Engineer: The target is a conserved protein from Pseudomonadota, of a type associated with flavoprotein oxygenases in the DIM6/NTAB family.
Target sequence: MIQQDFKQSMRFLAASVNIISTAHEGKKFAMTATSVTSLSMDPPSLLVCVNKNASIHDTLITDGQQFCVNLLSKGQEDIATTCSINEKEPERFQFDDWDTKDIPYLKSAQSNIFCKVIDHFEHATHTIFLGNVVKSTFKDQYNTLIYADGKYL
Starting binder, a minibinder of 88 residues: QSSSSSLLDWDNLTEGERKGLDILENSLSQAVAVDDKEGRRKIAYKARDEIEKLTSDATLKEWIDMFIDAVDDGDDDDLMFFFMLFNI

This is the structural model for those sequences.
Amino acid sequence: MIQQDFKQSMRFLAASVNIISTAHEGKKFAMTATSVTSLSMDPPSLLVCVNKNASIHDTLITDGQQFCVNLLSKGQEDIATTCSINEKEPERFQFDDWDTKDIPYLKSAQSNIFCKVIDHFEHATHTIFLGNVVKSTFKDQYNTLIYADGKYL
Amino acid sequence: QSSSSSLLDWDNLTEGERKGLDILENSLSQAVAVDDKEGRRKIAYKARDEIEKLTSDATLKEWIDMFIDAVDDGDDDDLMFFFMLFNI
């Protein structure tokens, strides 16, 4: 009962859609997330919640691992869906929009926020990762992809 | 056990609870990848039957019931939202 009510309550929470991306030991990883929140302005920092069973999860456990938060633009719904589905893991980096020369990032994203992991906390199915921002780029024209009520807006 | 009546003891999951969670997560991912409503239902009901053999935990039962409701009675977006909330 409370879990069903929580589900319905959260369905009404509008969220920006992000993809978390990283490279670790010669492999690339990406995962869709709506659980990204700014944490501090000094140092600039954020947090992201990652399911313990996600392929990217164990790459972020080591302090200092670099990752990118790609705040998506409208029109990036297909990659957002692909990066949320486990069975589509092999397809995640088959989009032309990736730059993979270093830490992977999406060139068409509204923002690309590059972070180093500084700490993490486990709770139930997820781990909260704290990241210090080392570089941030953005497009001036607001065009952010929003998810609410079970759909992209 | 020291957990509340509807909460898993995440520090001390039983083997059945652990396997049940894996089945639920995998089955949700499989179901959202299928465009066919009947295919989604088959995946969800199979997951329910498998999980019920492994555990009687009230939390897992509630999550399976929500999965079943999403594939039976939910609108087209409900299953995807449940999957997103559960996994990301």
Everything we discuss, structures and outcomes alike, is computed; none of it has been measured at the bench. The first round is a substitution in the binder's helix 1: S to H at position 29. How does it do?

Analyst: It ranks lower than the starting design, which stays the current lead. In the lead, binder S29 hydrogen-bonds to the backbone of target N86 and to target E87, and also rests against N86. With H29, the model finds no placement it trusts, so there are no new contacts to read. My inference is size: serine is small and polar, and the larger histidine ring may not fit where it sits.

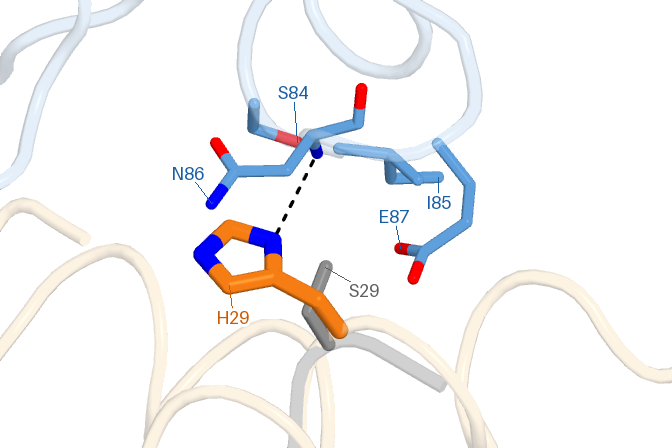
S to H at position 29, with the old side chain in gray, the new one in orange, and target residues S84, I85, N86 and E87 in blue. Dashes in these pictures mark polar contacts in a single prediction; the text follows the consensus of the predictions, so the two can differ.

Engineer: Next is helix 3 of the binder, M to Q at position 66.

Analyst: This one is expected to hurt, and the starting design remains the lead. Binder M66 lies against target Q3, Q4 and K7 near the start of the target chain. Q66 gives no reliable pose. Glutamine is of similar length but polar, so the likely loss is methionine's nonpolar surface.

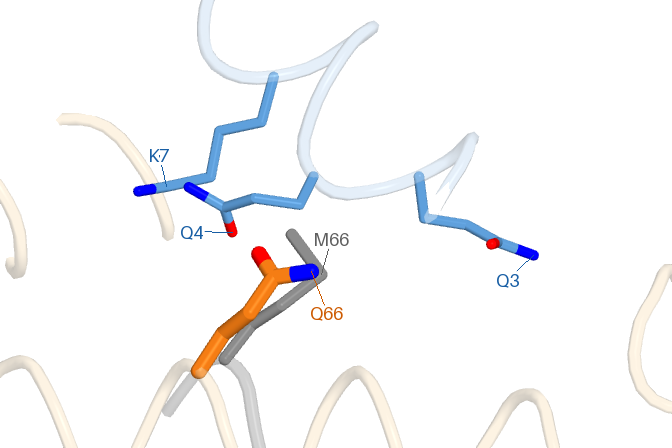
M to Q at position 66, shown with target residues Q3, Q4 and K7.

Engineer: Now two substitutions together, both in helix 1: N to Q at position 26 and A to V at position 33.

Analyst: Computed binding is essentially unchanged, so the lead is kept. Binder position 26 makes only slight contact with target E87 before and after. V33 does more than A33, turning a glancing contact with target I85 into real packing, and binder E25 now also packs on target N53. Against that, binder S29 loses its hydrogen bond to the backbone of target N86. Perhaps the added nonpolar contact and the lost polar one roughly cancel, though the pair can't be separated.

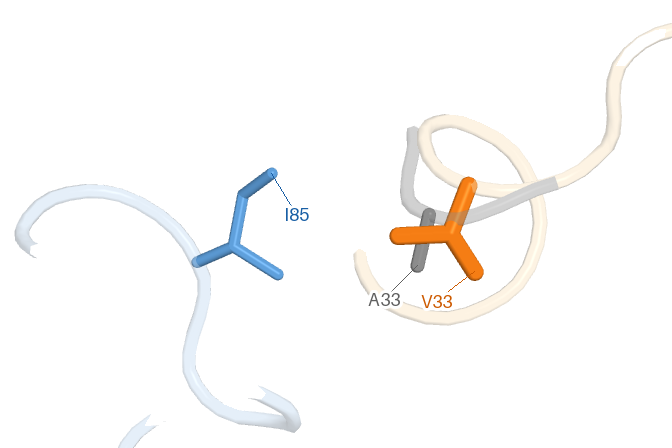
A to V at position 33, drawn with target residue I85.

Engineer: Over to helix 4, again with a pair: F to P at position 81 and F to N at position 86.

Analyst: The pair ranks lower, and the starting design still leads. Binder F81 packs broadly, on target K7, M10, R11, Y147 and G150, while F86 only grazes target N51 and H126. Neither replacement settles into a dependable pose. Both substitutions remove an aromatic ring, and losing the well-packed one at 81 seems the likelier problem, but this round doesn't isolate it.

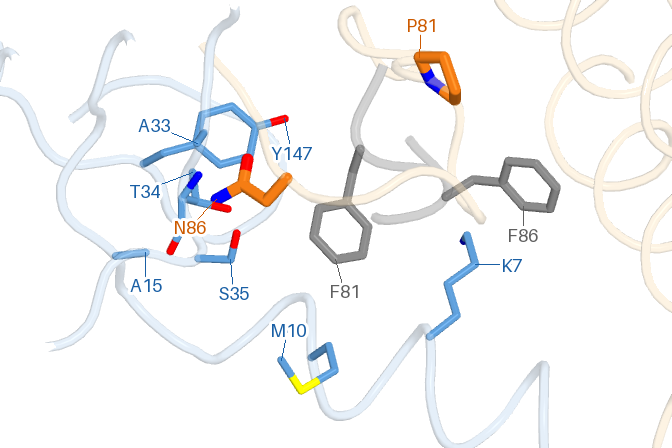
F to P at position 81 and F to N at position 86, laid onto the earlier design's pose, with target residues including K7, M10, T34 and Y147.

Engineer: Another pair near the end of the binder: M to K at position 84, in helix 4, and I to V at position 88, the final residue, in a loop.

Analyst: Computed binding goes down, so the lead doesn't change. Binder M84 has light contact with target T32, S84 and Y147, and I88 packs on target T32 and A33. The model can't place the new version with confidence. Lysine swaps a nonpolar side chain for a charged one, which may be the costlier change; valine is merely a little smaller than isoleucine. Which of them matters remains open.

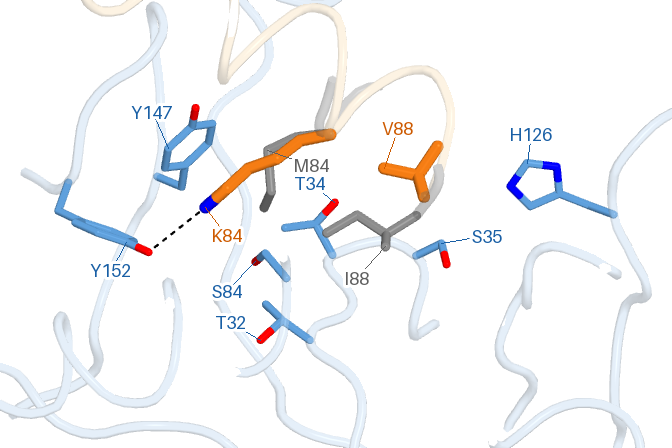
M to K at position 84 and I to V at position 88, with target residues including T32, T34, S84 and Y147.

Engineer: Back to position 81 in helix 4, this time F to H alone.

Analyst: It ranks higher and becomes the current lead. H81 still packs on target K7, M10 and R11, and its side chain adds a hydrogen bond to the backbone of K7. It gives up F81's contacts with target Y147 and G150. Elsewhere, binder D77 forms a salt bridge with target K151, D22 hydrogen-bonds to N53, and Q30 packs on E87. A plausible reading is that histidine keeps an aromatic ring here while adding polarity.

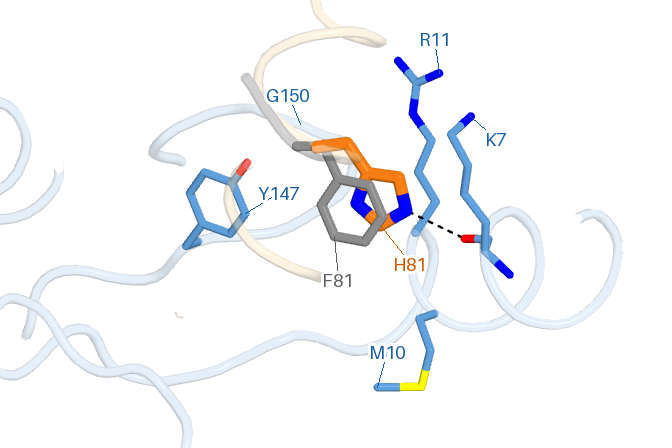
F to H at position 81, with target residues K7, M10, R11, Y147 and G150.

Engineer: With H81 carried forward, two substitutions come together: S to Y at position 29 in helix 1, and M to S at position 80 in helix 4.

Analyst: Computed binding falls sharply, and the H81 design stays in the lead. Binder S29 still has its hydrogen bonds to the backbone of target N86 and to E87; M80 makes only minor contact with target T81, Y147 and G150. No trustworthy pose emerges for the pair. Tyrosine's bulk at the small serine's position is a reasonable suspect, but M80 changed too.

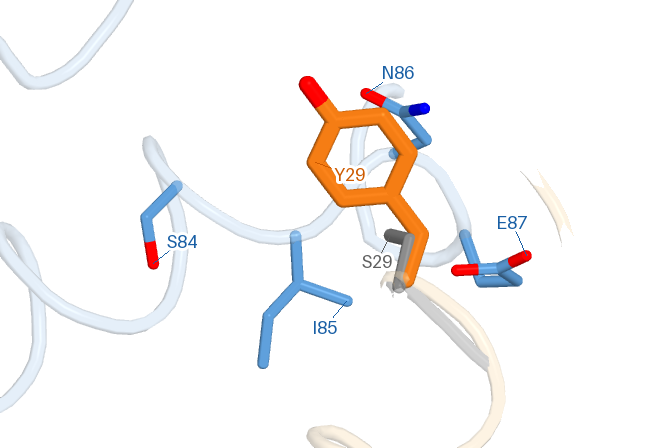
S to Y at position 29, laid onto the earlier design's pose, with target residues S84, I85, N86 and E87.

Engineer: The next pair is E to S at position 25 in helix 1 and M to F at position 80 in helix 4.

Analyst: The ranking is about level, so H81 remains the lead without these changes. Binder E25 had a hydrogen bond to target N53; S25 only brushes N53 and N86. F80, by contrast, packs on target Y147 and Y152, where M80 had little contact. Binder N26 and Q30 also pick up hydrogen bonds to target N86 and E87, and H81 gains one to the backbone of R11. Shorter reach at 25 may offset the new aromatic contact at 80.

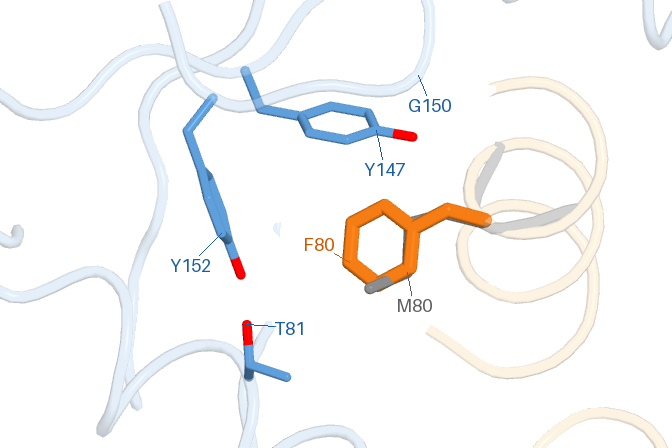
M to F at position 80, with target residues T81, Y147, G150 and Y152.

Engineer: Position 29 once more, S to W, with nothing else altered.

Analyst: This is expected to hurt badly, and the lead stands. The serine's hydrogen bonds to the target's N86 backbone and E87 are what is at stake, and W29 yields no pose worth trusting. Since this substitution is made alone, the drop belongs to it. Tryptophan is far larger than serine and mostly nonpolar, a poor match for that small polar contact.

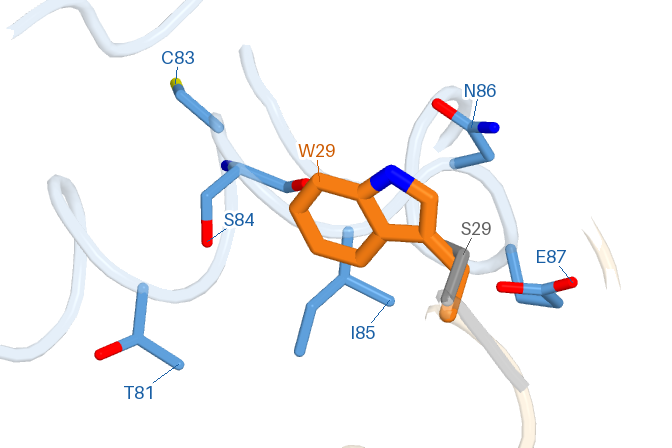
S to W at position 29, laid onto the earlier design's pose, with target residues including S84, I85, N86 and E87.

Engineer: In helix 4, L to F at position 85.

Analyst: It ranks far lower, leaving the lead in place. Binder L85 packs on target K7 and M10. Phenylalanine is nonpolar too, yet the model can't seat it reliably. That points to size or shape rather than polarity, though without a dependable pose it stays a guess.

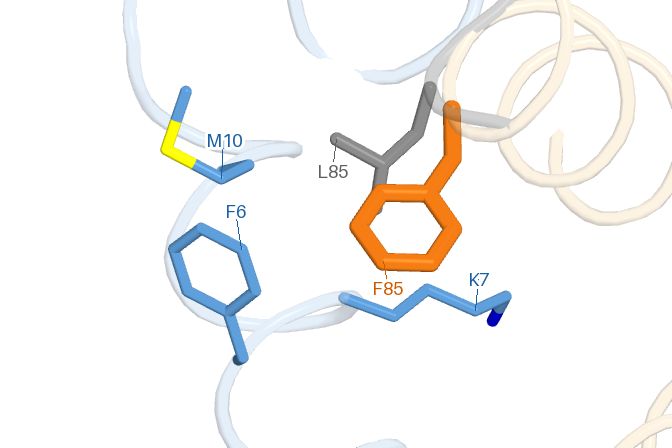
L to F at position 85, with target residues F6, K7 and M10.

Engineer: A pair spanning two helices: A to F at position 33 in helix 1, and F to K at position 83 in helix 4.

Analyst: Computed binding drops a long way, so the lead is unchanged. Binder A33 sits lightly near target I85, and F83 packs on target S84. Neither new side chain is placed with confidence. One substitution adds bulk and the other replaces an aromatic ring with a charge; either could be responsible, and the round doesn't say which.

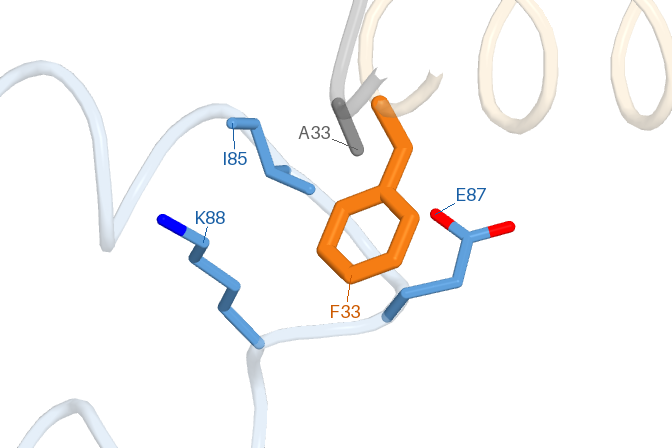
A to F at position 33, with target residues I85, E87 and K88.

Engineer: Position 83 again, now F to H on its own.

Analyst: The design ranks much higher and takes over as the current lead. F83 packed on target S84; H83 instead makes a side-chain hydrogen bond to the backbone of S84. Binder N26 also gains a hydrogen bond to target N86. Histidine's polarity probably suits this spot better than phenylalanine's nonpolar ring, although one or two hydrogen bonds don't fully account for so large a predicted gain.

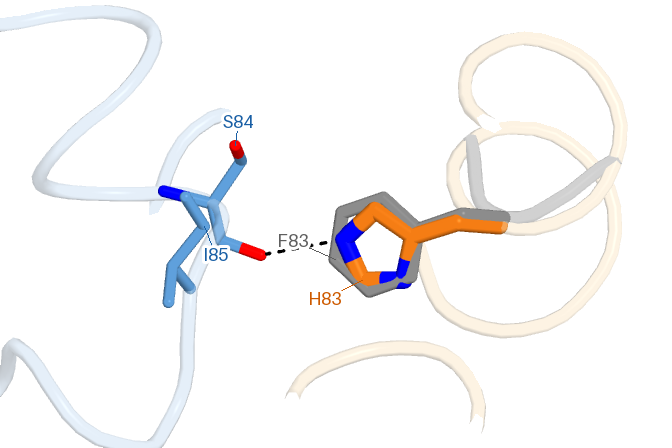
F to H at position 83, with target residues S84 and I85.

Engineer: From that lead, two substitutions: E to Q at position 25 in helix 1, and M to F at position 84 in helix 4.

Analyst: Together they are expected to help, and both are carried forward in the new lead. Q25 keeps the hydrogen bond to target N53 that E25 made, without the negative charge. F84 packs on target T34, S84 and Y147, where M84 packed on Y147 alone. The wider aromatic contact is the more visible change, but the credit can't be divided.

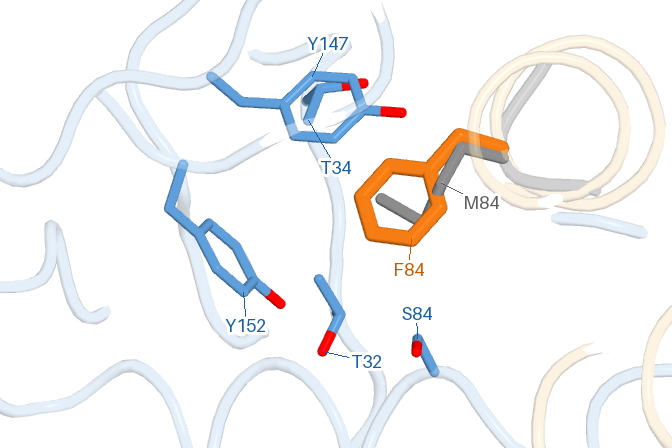
M to F at position 84, with target residues T32, T34, S84, Y147 and Y152.

Engineer: At the start of helix 4, D to L at position 77.

Analyst: It ranks far lower, and the lead holds. Binder D77 packs on target G150 and K151 and forms a salt bridge with K151. L77 keeps the packing but not the salt bridge, since leucine carries no charge. Binder H81 gains a hydrogen bond to the backbone of target R11, which evidently doesn't compensate. The lost charge pairing is the natural explanation.

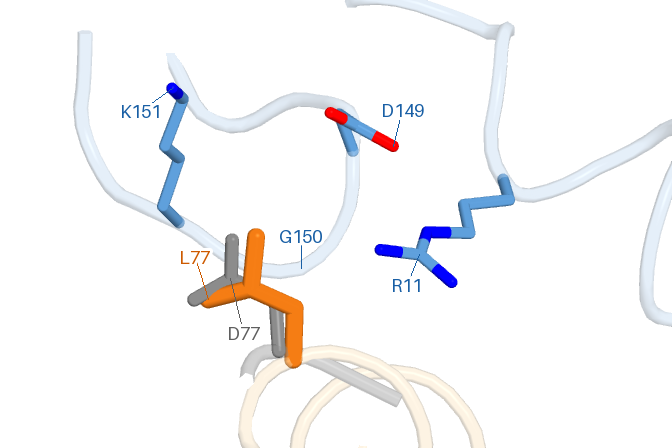
D to L at position 77, with target residues R11, D149, G150 and K151.

Engineer: In helix 1, Q to A at position 30.

Analyst: There is next to no difference, so the lead keeps Q30. The glutamine packs on target E87, while the shorter A30 scarcely reaches it. That contact seems to contribute little to the predicted binding.

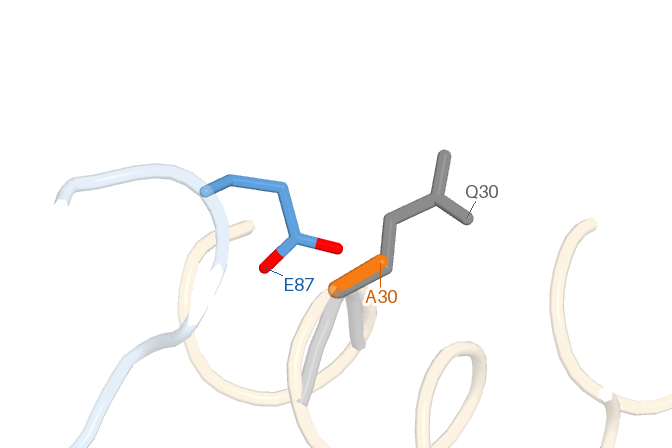
Q to A at position 30, with target residue E87.

Engineer: One more pair: S to G at position 29 in helix 1, and F to L at position 84 in helix 4.

Analyst: Computed binding goes down, and the lead stays as it was. G29 has no side chain to hydrogen-bond with, so the links to target N86 and E87 vanish, leaving a faint contact with I85. L84 packs on target Y147 only, losing T34 and S84. Binder V32 and A33 also lose their packing on I85, and L85 its packing on F6. New contacts from Q30, M80 and H81 don't make up for this. Both substitutions shrink the interface, so the blame may be shared.

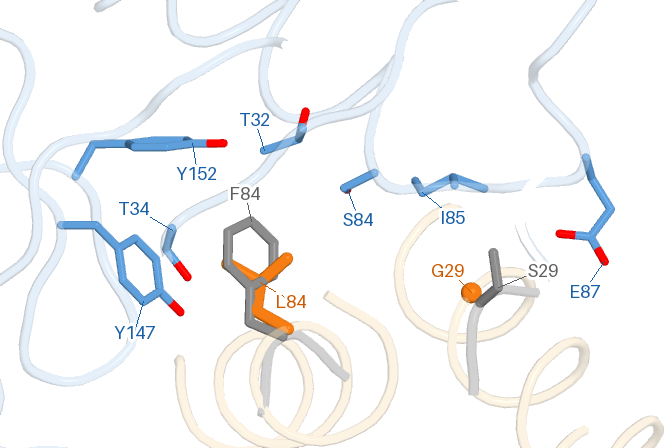
F to L at position 84 and S to G at position 29, with target residues including T34, I85, E87 and Y147.

Engineer: Which design is best overall, then?

Analyst: The one carrying Q25, H81, H83 and F84. It ranks far higher than the starting design, with a confidently modelled interface.
Best design: QSSSSSLLDWDNLTEGERKGLDILQNSLSQAVAVDDKEGRRKIAYKARDEIEKLTSDATLKEWIDMFIDAVDDGDDDDLMHFHFLFNI

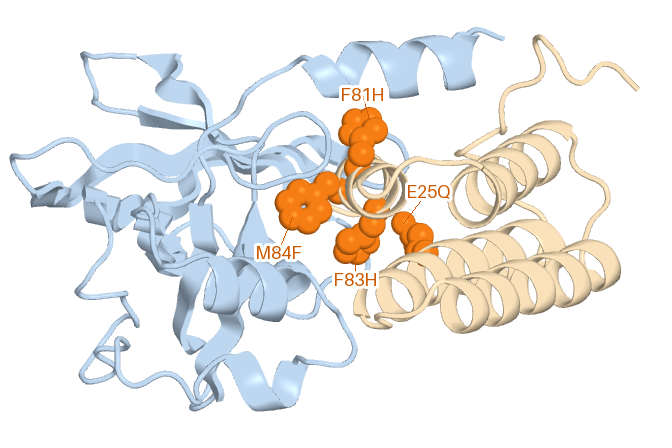
The whole final complex, with the target in pale blue, the binder in pale orange, and the side chains that differ from the start as orange spheres.

Engineer: What does this target want from a binder?

Analyst: The predictions favor a helix 4 that matches its neighbors closely. Position 77 wants a negative charge for target K151. Binder D75 and D78 likewise pair with target R11 and K7, though neither was varied. Positions 81 and 83 favor histidine over phenylalanine, each shown by a single substitution. At 84 a large aromatic looks best, while lysine and leucine both appeared in losing pairs, so that lesson is tentative. Position 85 should stay leucine.

In helix 1, position 29 wants serine: small, yet able to hydrogen-bond to target N86 and E87. Histidine and tryptophan each hurt alone, and tyrosine and glycine hurt in pairs. Position 25 seems to suit a neutral glutamine that reaches N53, but that too comes from a pair. Position 30 is forgiving. In helix 3, position 66 favors nonpolar methionine over glutamine.

What to avoid is bulk at 29, loss of the charge at 77, and phenylalanine at 85. Lysine at 83 or 84 and phenylalanine at 33 are also suspect, though each was tried only alongside another change.